# Reshaping a nanobody against a sulfur carrier subunit

The starting design is a 118-residue nanobody, modelled against the molybdopterin synthase sulfur carrier subunit from Planctomycetaceae.

Target: MNNTSTITIRLFATLREIVGQDQLTFLWHDGLTIAELKQTLLQTYPELEPQFKAIMMARNCSYCKEAQVLQPDDEIAFIPPVSGG

Starting design: QVQLQESGGGLVQAGGSLRLSCAGSGRFDSISELAWFRQAPGKEREFVSSILGIGTSGVYRDSVKGRFTIARDNAANAVYLQMNSLKPEDTAVYYCAALDEGYAKIYWGQGTQVTVSS

Modelled complex:
């Protein structure tokens, strides 16, 4: 039977405010990268674009790069820069 | 409960076109993502394209980009895959998938066969 899995994205601070949720779920597929997740989110929430320019990303609590290939059930955090004080 | 049914598959010559349809029934209100996957004999299922429930354009695997177009019709509870410039490598069973984020559940159709002859 096919392995049916998802990816969880945790949203913090301004990102959470823009999206209105602290978590989103996406379908996983072989070869999925964080870069693809970012592009998918921008289609729905274009207001995220300025935030994504300086975003930090973590996969399962470890900092990672946009090209990171994801595994089933990975948890990704999008951590925006501090937006003033 | 969501049920999905694919249609529009068939046999086509290389360079030809097909349009796949996926009709949904049941409760579609919480479907956050619709997608097409495909599986060729002896290979693992692979992603083809997806579109968010409120998105207007899709995401595509590199090998189909520029040739395939995903579209949705929320009023009809349907998603479509327009496949142009088909190649023998596109031969596979194509599956529709729907992610119900409210239940964290993925629904799958039964698949439709696409065969591209050279």
């Amino acid at each position: 039977m096919n392995n049916t899995s998802t990816i969880t994205i945790r949203l913090f601070a301004t990102l959470r405010e823009i999206v209105g949720q602290d978590q989103l779920t996406f379908l996983w597929h072989d070869g999925l990268t964080i870069a693809e997740l970012k592009q998918t989110l921008l289609q729905t929430y274009p207001e995220l674009e300025p935030q994504f320019k300086a975003i930090m990303m973590a996969r399962n609590c470890s900092y990672c790069k946009e090209a990171q290939v994801l595994q089933p059930d990975d948890e990704i955090a999008f951590i925006p820069p501090v937006s003033g004080g | 409960q969501v049920q999905l049914q694919e249609s529009g598959g068939g046999l086509v010559q290389a360079g030809g076109s097909l349009r796949l349809s996926c009709a949904g029934s049941g409760r579609f209100d919480s479907i956050s993502e619709l997608a097409w996957f495909r599986q060729a004999p002896g290979k693992e299922r692979e992603f083809v394209s997806s579109i968010l429930g409120i998105g207007t354009s899709g995401v595509y695997r590199d090998s189909v980009k520029g040739r395939f177009t995903i579209a949705r019709d929320n009023a009809a509870n349907a998603v479509y895959l327009q496949m142009n410039s088909l190649k023998p490598e596109d031969t596979a069973v194509y599956y529709c998938a729907a992610l119900d984020e409210g239940y964290a559940k993925i629904y799958w159709g039964q698949g439709t066969q696409v065969t591209v002859s050279s």

Numbering is sequential along each chain, not an antibody scheme. The nanobody's CDR1 and CDR3 lie along the target strand around Thr25 to Leu27, while CDR2 reaches the target helix at Thr40 and Thr44. Its framework meets target Asn3, Thr4 and His29.

Every structure and verdict here is computed, not measured. Each mutant is built from the current lead, the best design so far, and compared with it.

## 1. Positions 57 and 99

Binder Ser57 grazes target Gln43, and Leu99 rests on target Thr25, Phe26 and Leu27. What follows from Ser57 to Leu with Leu99 to Val?

The pair is computed to be unfavorable. No reliable pose emerges, so contacts cannot explain why.

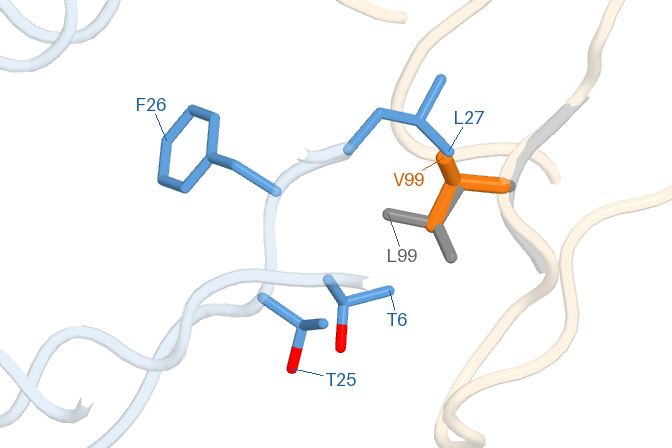
Leu99 to Val, overlaid on the earlier pose near target Thr25 to Leu27, with the old side chain gray, the new orange and target residues blue. These views use one predicted model apiece and draw its polar contacts as dashes; only those that persist from model to model count as bonds in the text.

## 2. Positions 32, 99 and 101

Binder Ser32 brushes target Thr25, Leu99 covers the strand, and Glu101 hydrogen-bonds to that threonine's backbone. How do Ser32 to Asn, Leu99 to Ala and Glu101 to Asn fare?

This mutant is computed to be favorable and becomes the current lead. Both asparagines touch target Leu24 and bond to the Thr25 backbone, and Asn101 also bonds to target Gln21. Ala99 keeps leucine's partners. Amides suit a strand's exposed backbone, and alanine may allow a closer approach, though their contributions cannot be separated.

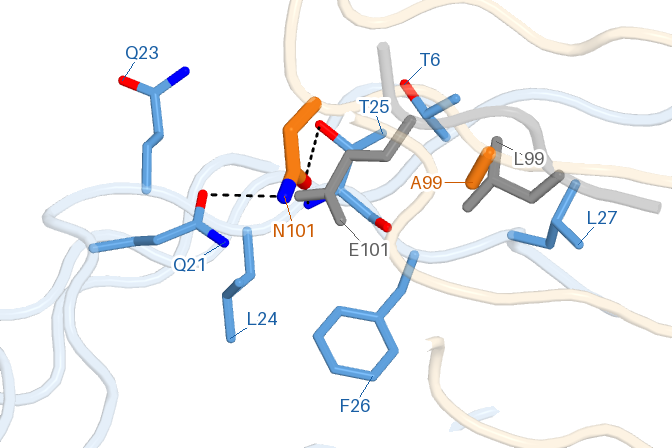
Leu99 to Ala and Glu101 to Asn beside target Gln21 and Gln23 to Leu27.

## 3. Positions 57 and 103

Binder Ser57 skims target Gln43, while Tyr103 has no lasting contact. What about Ser57 to Val and Tyr103 to Thr?

The result is computed to be favorable, and both are kept. Val57 packs against target Gln43, Thr103 stays free, and binder Ile106 leaves target Ser5. Valine's compact nonpolar surface may suit the glutamine's methylene groups.

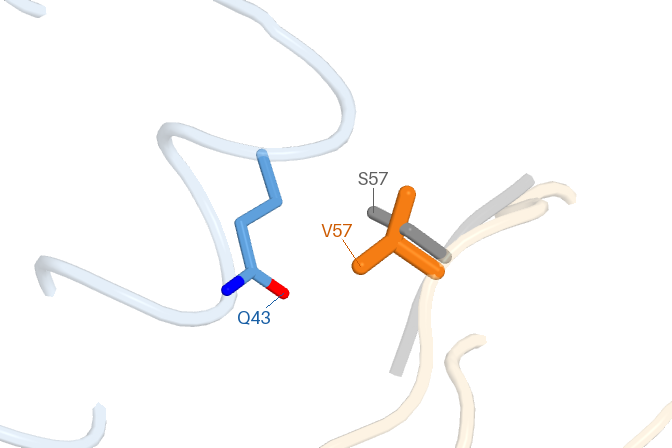
Ser57 to Val beside target Gln43.

## 4. Positions 54 and 58

Binder Ile54 leans on target Thr44 and Tyr45, and Gly58 just reaches target Gln43. How do Ile54 to Leu and Gly58 to Leu compare?

They are computed to be strongly unfavorable, with no dependable pose. CDR2 may need glycine's size or flexibility at 58.

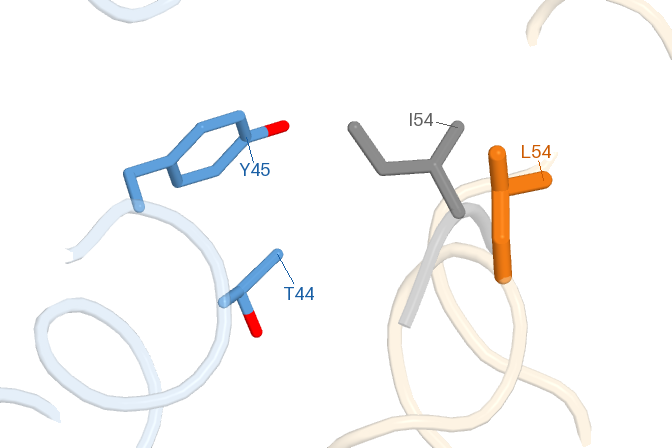
Ile54 to Leu near target Thr44 and Tyr45.

## 5. Positions 32 and 57

Binder Asn32 contacts target Leu24 to Phe26, bonding to the backbone, and Val57 meets target Gln43. What do Asn32 to Tyr and Val57 to Pro do?

The mutant is computed to be very unfavorable, and its placement is uncertain. Tyrosine probably cannot reproduce the short amide's bond, and proline may distort CDR2.

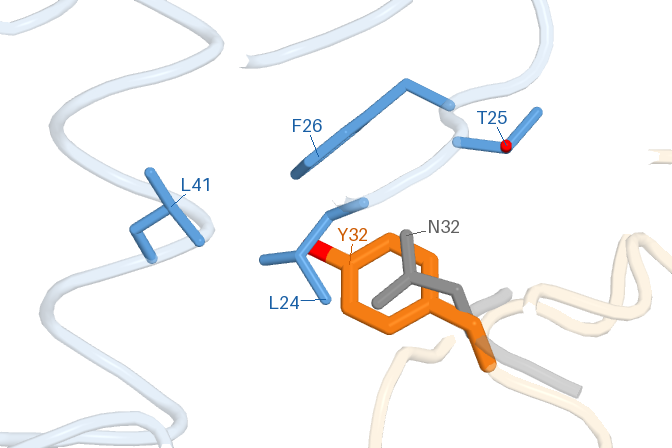
Asn32 to Tyr near target Leu24 to Phe26 and Leu41.

## 6. Positions 32, 58 and 59

Binder Asn32 holds the strand, Gly58 grazes target Gln43, and Val59 grazes target Thr40 and Gln43. What comes of Asn32 to Gly, Gly58 to Pro and Val59 to Leu?

Together they are computed to be strongly unfavorable. Gly32 and Pro58 make no lasting contact, Leu59 meets target Glu36, and binder Ile54 leaves the helix. Losing the amide and stiffening CDR2 may both cost.

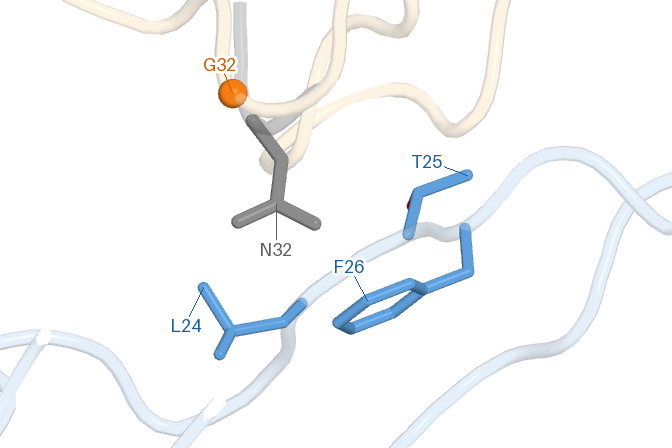
Asn32 to Gly beside target Leu24 to Phe26.

## 7. Positions 52 and 59

Binder Leu52 nestles among target Phe26, Thr40, Leu41 and Thr44, with Val59 at the helix's edge. How do Leu52 to Lys and Val59 to His fare?

The change is computed to be highly unfavorable, leaving no trustworthy pose. A charge is probably costly in this largely nonpolar patch.

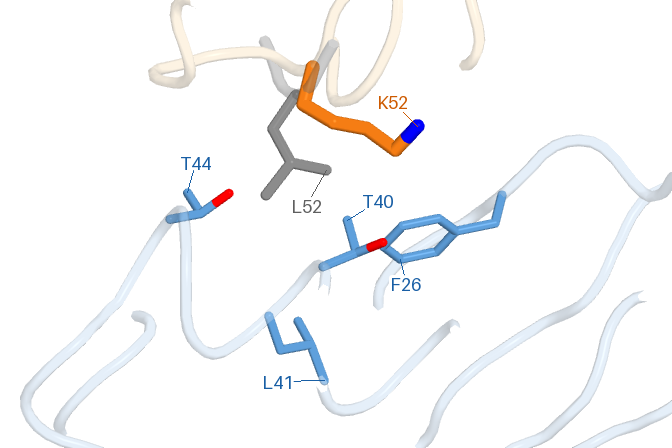
Leu52 to Lys among target Phe26, Thr40, Leu41 and Thr44.

## 8. Positions 59, 101 and 104

Binder Val59 skims the helix, Asn101 touches target Leu24 and bonds to the Thr25 backbone, and Ala104 brushes target Thr6 and Thr25. What about Val59 to Thr, Asn101 to Leu and Ala104 to His?

This set is computed to be strongly unfavorable and finds no settled pose. Leucine's side chain cannot hydrogen-bond, and histidine may crowd the target.

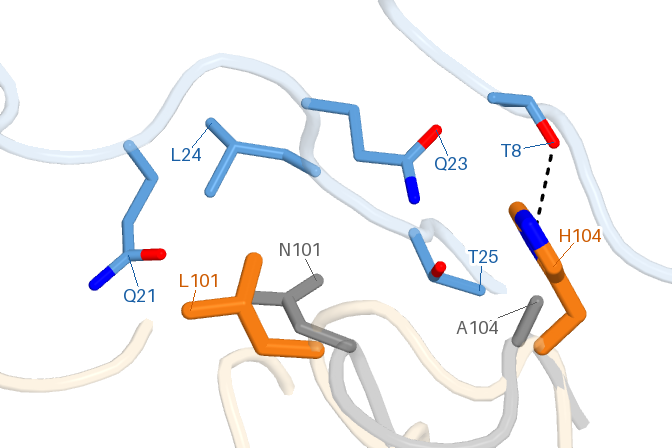
Asn101 to Leu and Ala104 to His near target Thr8, Gln21 and Gln23 to Thr25.

## 9. Positions 102 and 106

Binder Gly102 has no lasting contact, while Ile106 lies against target Thr6 and Leu27. What follows from Gly102 to Ser and Ile106 to Ala?

The pair is computed to be favorable and carries forward. Ser102 stays free, Ala106 only brushes the target, and binder Val57 loses its packing on target Gln43. Binder Trp108 gains target Asn3, so trimming 106 may let the framework settle closer.

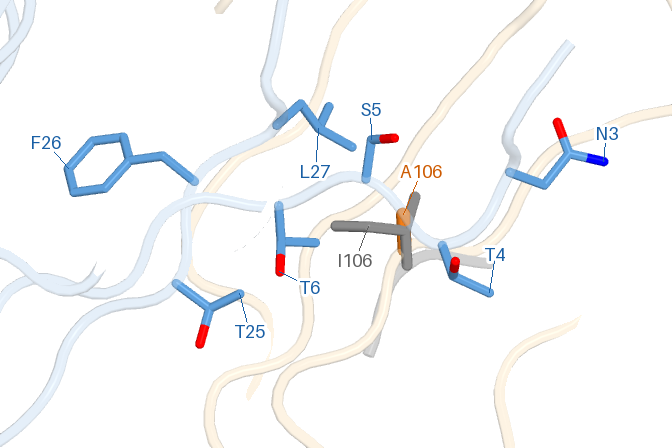
Ile106 to Ala near target Asn3 to Thr6 and Leu27.

## 10. Positions 33 and 100

Binder Glu33 touches target Phe26 and bonds to the Leu27 backbone, while Asp100 grazes target Thr25. How do Glu33 to Pro and Asp100 to Tyr fare?

They are computed to be very unfavorable. Pro33 keeps target Phe26 but loses the bond, and Tyr100 still only grazes. Binder Asn32 also releases the strand, suggesting that proline reshapes CDR1.

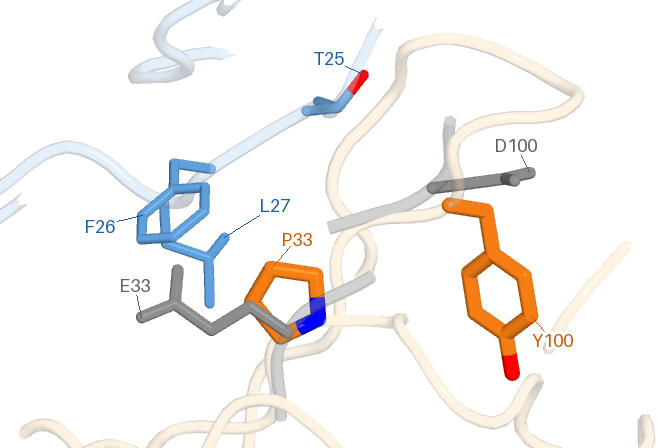
Glu33 to Pro and Asp100 to Tyr beside target Thr25 to Leu27.

## 11. Positions 33 and 101

Binder Glu33 and Asn101 bond to the target backbone at Leu27 and Thr25, respectively. What do Glu33 to Ser and Asn101 to Leu do?

The outcome is computed to be strongly unfavorable. Ser33 makes only glancing contact, and Leu101 packs against target Gln23 and Leu24. Both bonds disappear, and nonpolar contact apparently cannot compensate.

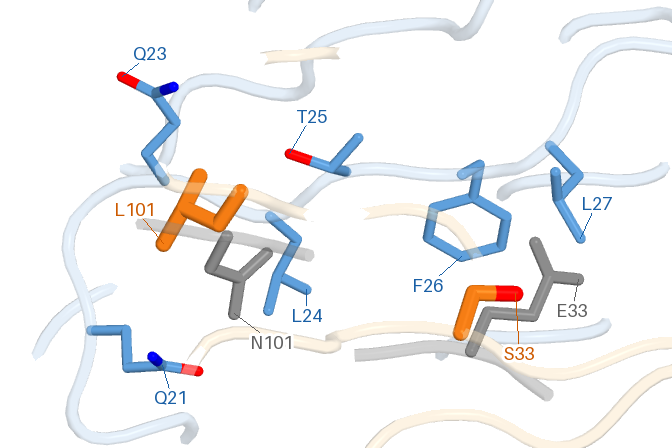
Glu33 to Ser and Asn101 to Leu along target Gln23 to Leu27.

## 12. Positions 33, 55 and 98

Binder Glu33 grips the strand, Gly55 skims target Thr44, and Ala98 skims target Leu27. What comes of Glu33 to Trp, Gly55 to Gln and Ala98 to Phe?

This mutant is computed to be highly unfavorable, without a credible pose. Two large rings may not fit so near the strand.

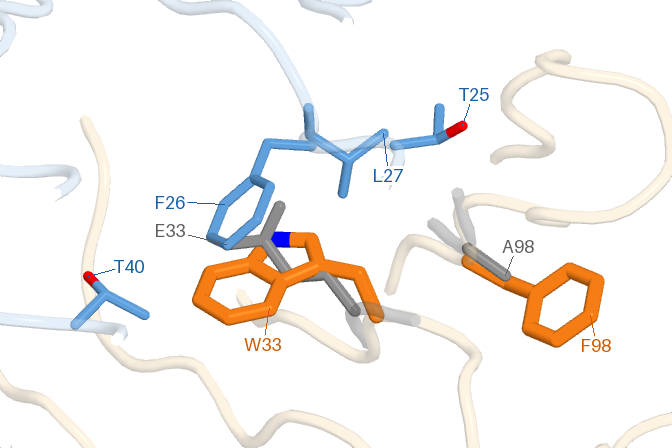
Glu33 to Trp and Ala98 to Phe near target Thr25 to Leu27 and Thr40.

## 13. Positions 32, 104 and 105

Binder Asn32 bonds to target Thr25, Ala104's backbone bonds to target Thr6, and Lys105 brushes both. How do Asn32 to Thr, Ala104 to Leu and Lys105 to Phe compare?

The trio is computed to be strongly unfavorable, and no pose is secure. Threonine may lack asparagine's reach, and extra bulk could displace CDR3.

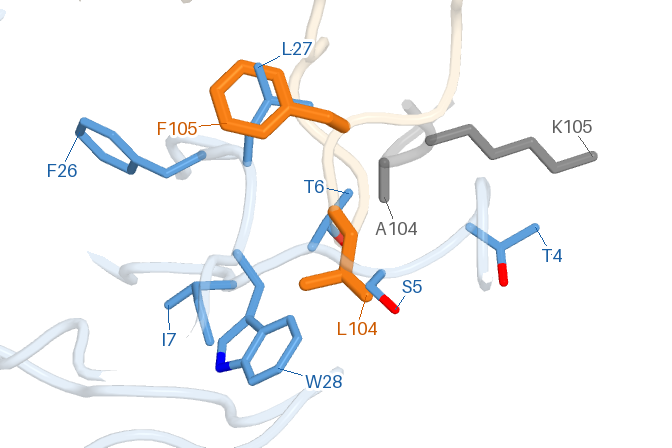
Ala104 to Leu and Lys105 to Phe, overlaid on the earlier pose near target Thr4 to Ile7 and Phe26 to Trp28.

## 14. Positions 53 and 54

Binder Gly53 lacks a lasting contact, and Ile54 rests on target Thr44 and Tyr45. What about Gly53 to Trp and Ile54 to Arg?

The substitutions are computed to be favorable and join the current lead. Trp53 stays free and Arg54 merely grazes the target. Binder Val57 regains target Gln43, and Asp100's backbone bonds to target Thr25, so any benefit may be indirect.

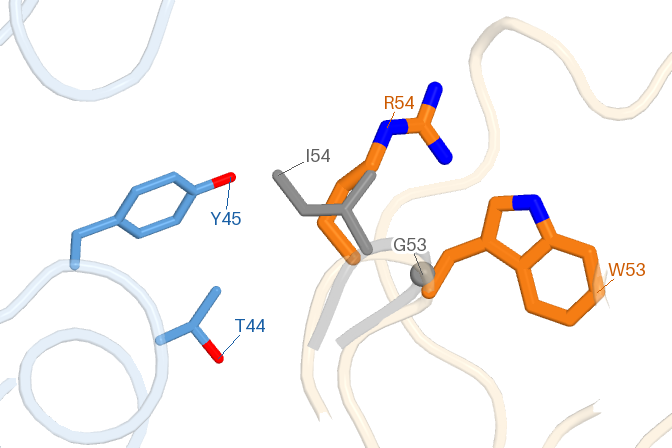
Gly53 to Trp and Ile54 to Arg near target Thr44 and Tyr45.

## 15. Positions 33, 55 and 100

Binder Glu33 bonds to target Leu27, Gly55 brushes target Thr44, and Asp100's backbone bonds to target Thr25. What follows from Glu33 to Asp, Gly55 to Ile and Asp100 to Phe?

The combination is computed to be very unfavorable. Both bonds survive and Ile55 meets target Gln43 and Thr44, but binder Phe37, Leu52 and Val57 each lose a contact. The nanobody may have shifted, though the contacts do not single out a cause.

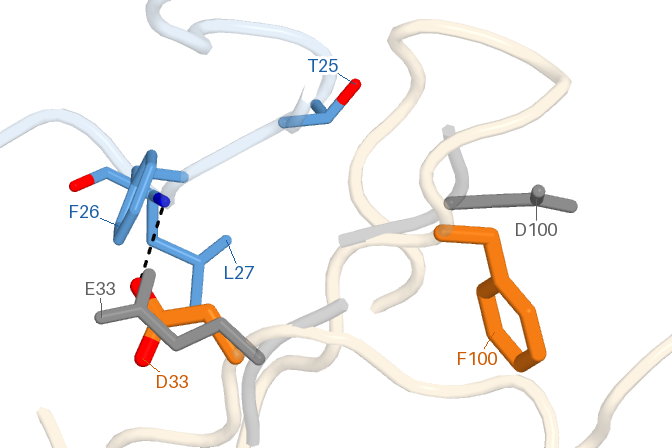
Glu33 to Asp and Asp100 to Phe beside target Thr25 to Leu27.

## 16. Positions 32 and 101

Binder Asn32 and Asn101 both touch target Leu24 and bond to the Thr25 backbone. How do Asn32 to Arg and Asn101 to Asp fare?

The pair is computed to be unfavorable. Arg32 trades its strand bond for bonds to target Gln21 and Tyr45. Asp101 keeps target Thr25 and exchanges target Gln23 for Gln21, while binder Asp100 loses its bond. Reaching outward seems a poor replacement for holding the strand.

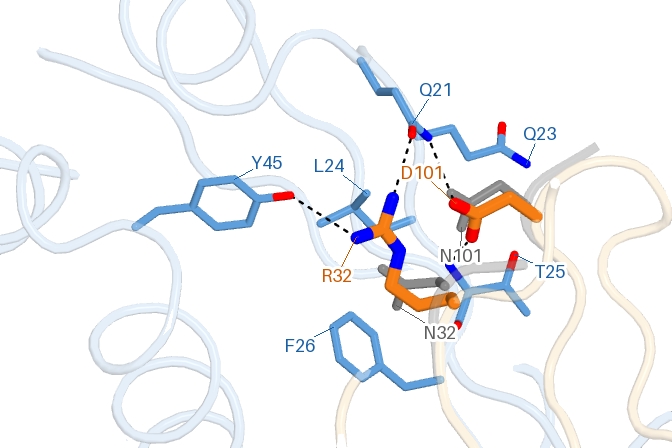
Asn32 to Arg and Asn101 to Asp near target Gln21, Gln23 to Phe26 and Tyr45.

## 17. Positions 33, 52 and 98

Binder Glu33 bonds to target Leu27, Leu52 sits between strand and helix, and Ala98 grazes target Leu27. What do Glu33 to Lys, Leu52 to Tyr and Ala98 to Ser do?

They are computed to be strongly unfavorable, yielding no convincing pose. Lysine cannot accept a hydrogen bond, and tyrosine may overfill leucine's space.

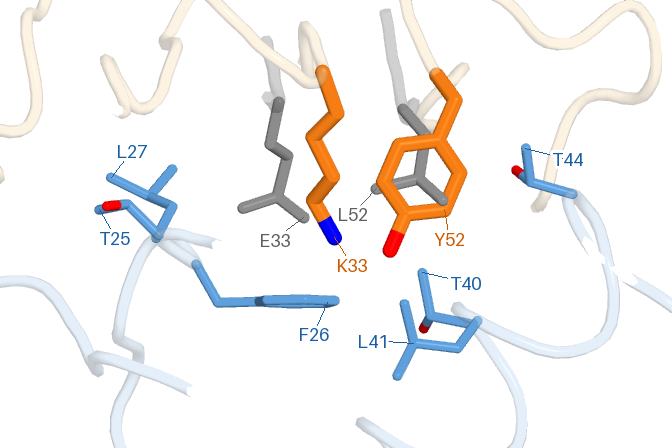
Glu33 to Lys and Leu52 to Tyr near target Thr25 to Leu27, Thr40, Leu41 and Thr44.

## What the target wants

Mutant 14 is the best overall, computed to be far more favorable than the start, with a confidently predicted interface.

Final design: QVQLQESGGGLVQAGGSLRLSCAGSGRFDSINELAWFRQAPGKEREFVSSILWRGTVGVYRDSVKGRFTIARDNAANAVYLQMNSLKPEDTAVYYCAAADNSTAKAYWGQGTQVTVSS

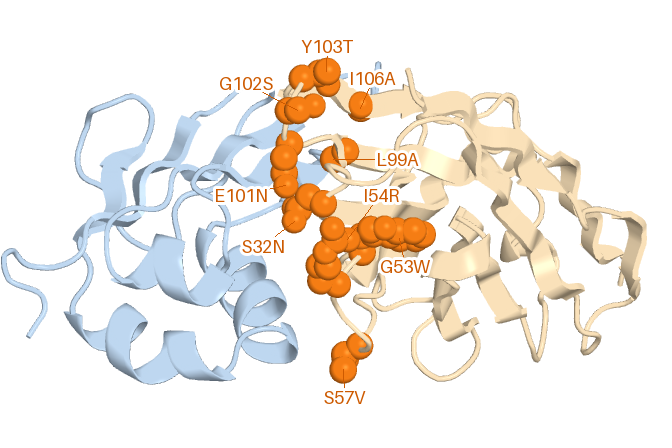
The final complex, with the target pale blue, the binder pale orange and side chains that differ from the start as orange spheres.

The predictions favor hydrogen bonds along the target strand from Gln23 to Leu27, supplied by binder Asn32, Glu33, Asn101 and the backbone of Asp100. They favor a medium nonpolar side chain, binder Leu52, between target Phe26 and the helix, with Val57 and Val59 alongside. Alanines at binder 99, 104 and 106 suit the close approach of CDR3, while framework Phe37 and Phe47 cover target His29 and Trp108 covers target Asn3 and Thr4.

The predictions disfavor losing the strand bonds, charge or an aromatic ring at binder 52, added bulk at 98 or 104, and replacing the glycines at 55 and 58. Because every mutant combines substitutions, these preferences remain inferences.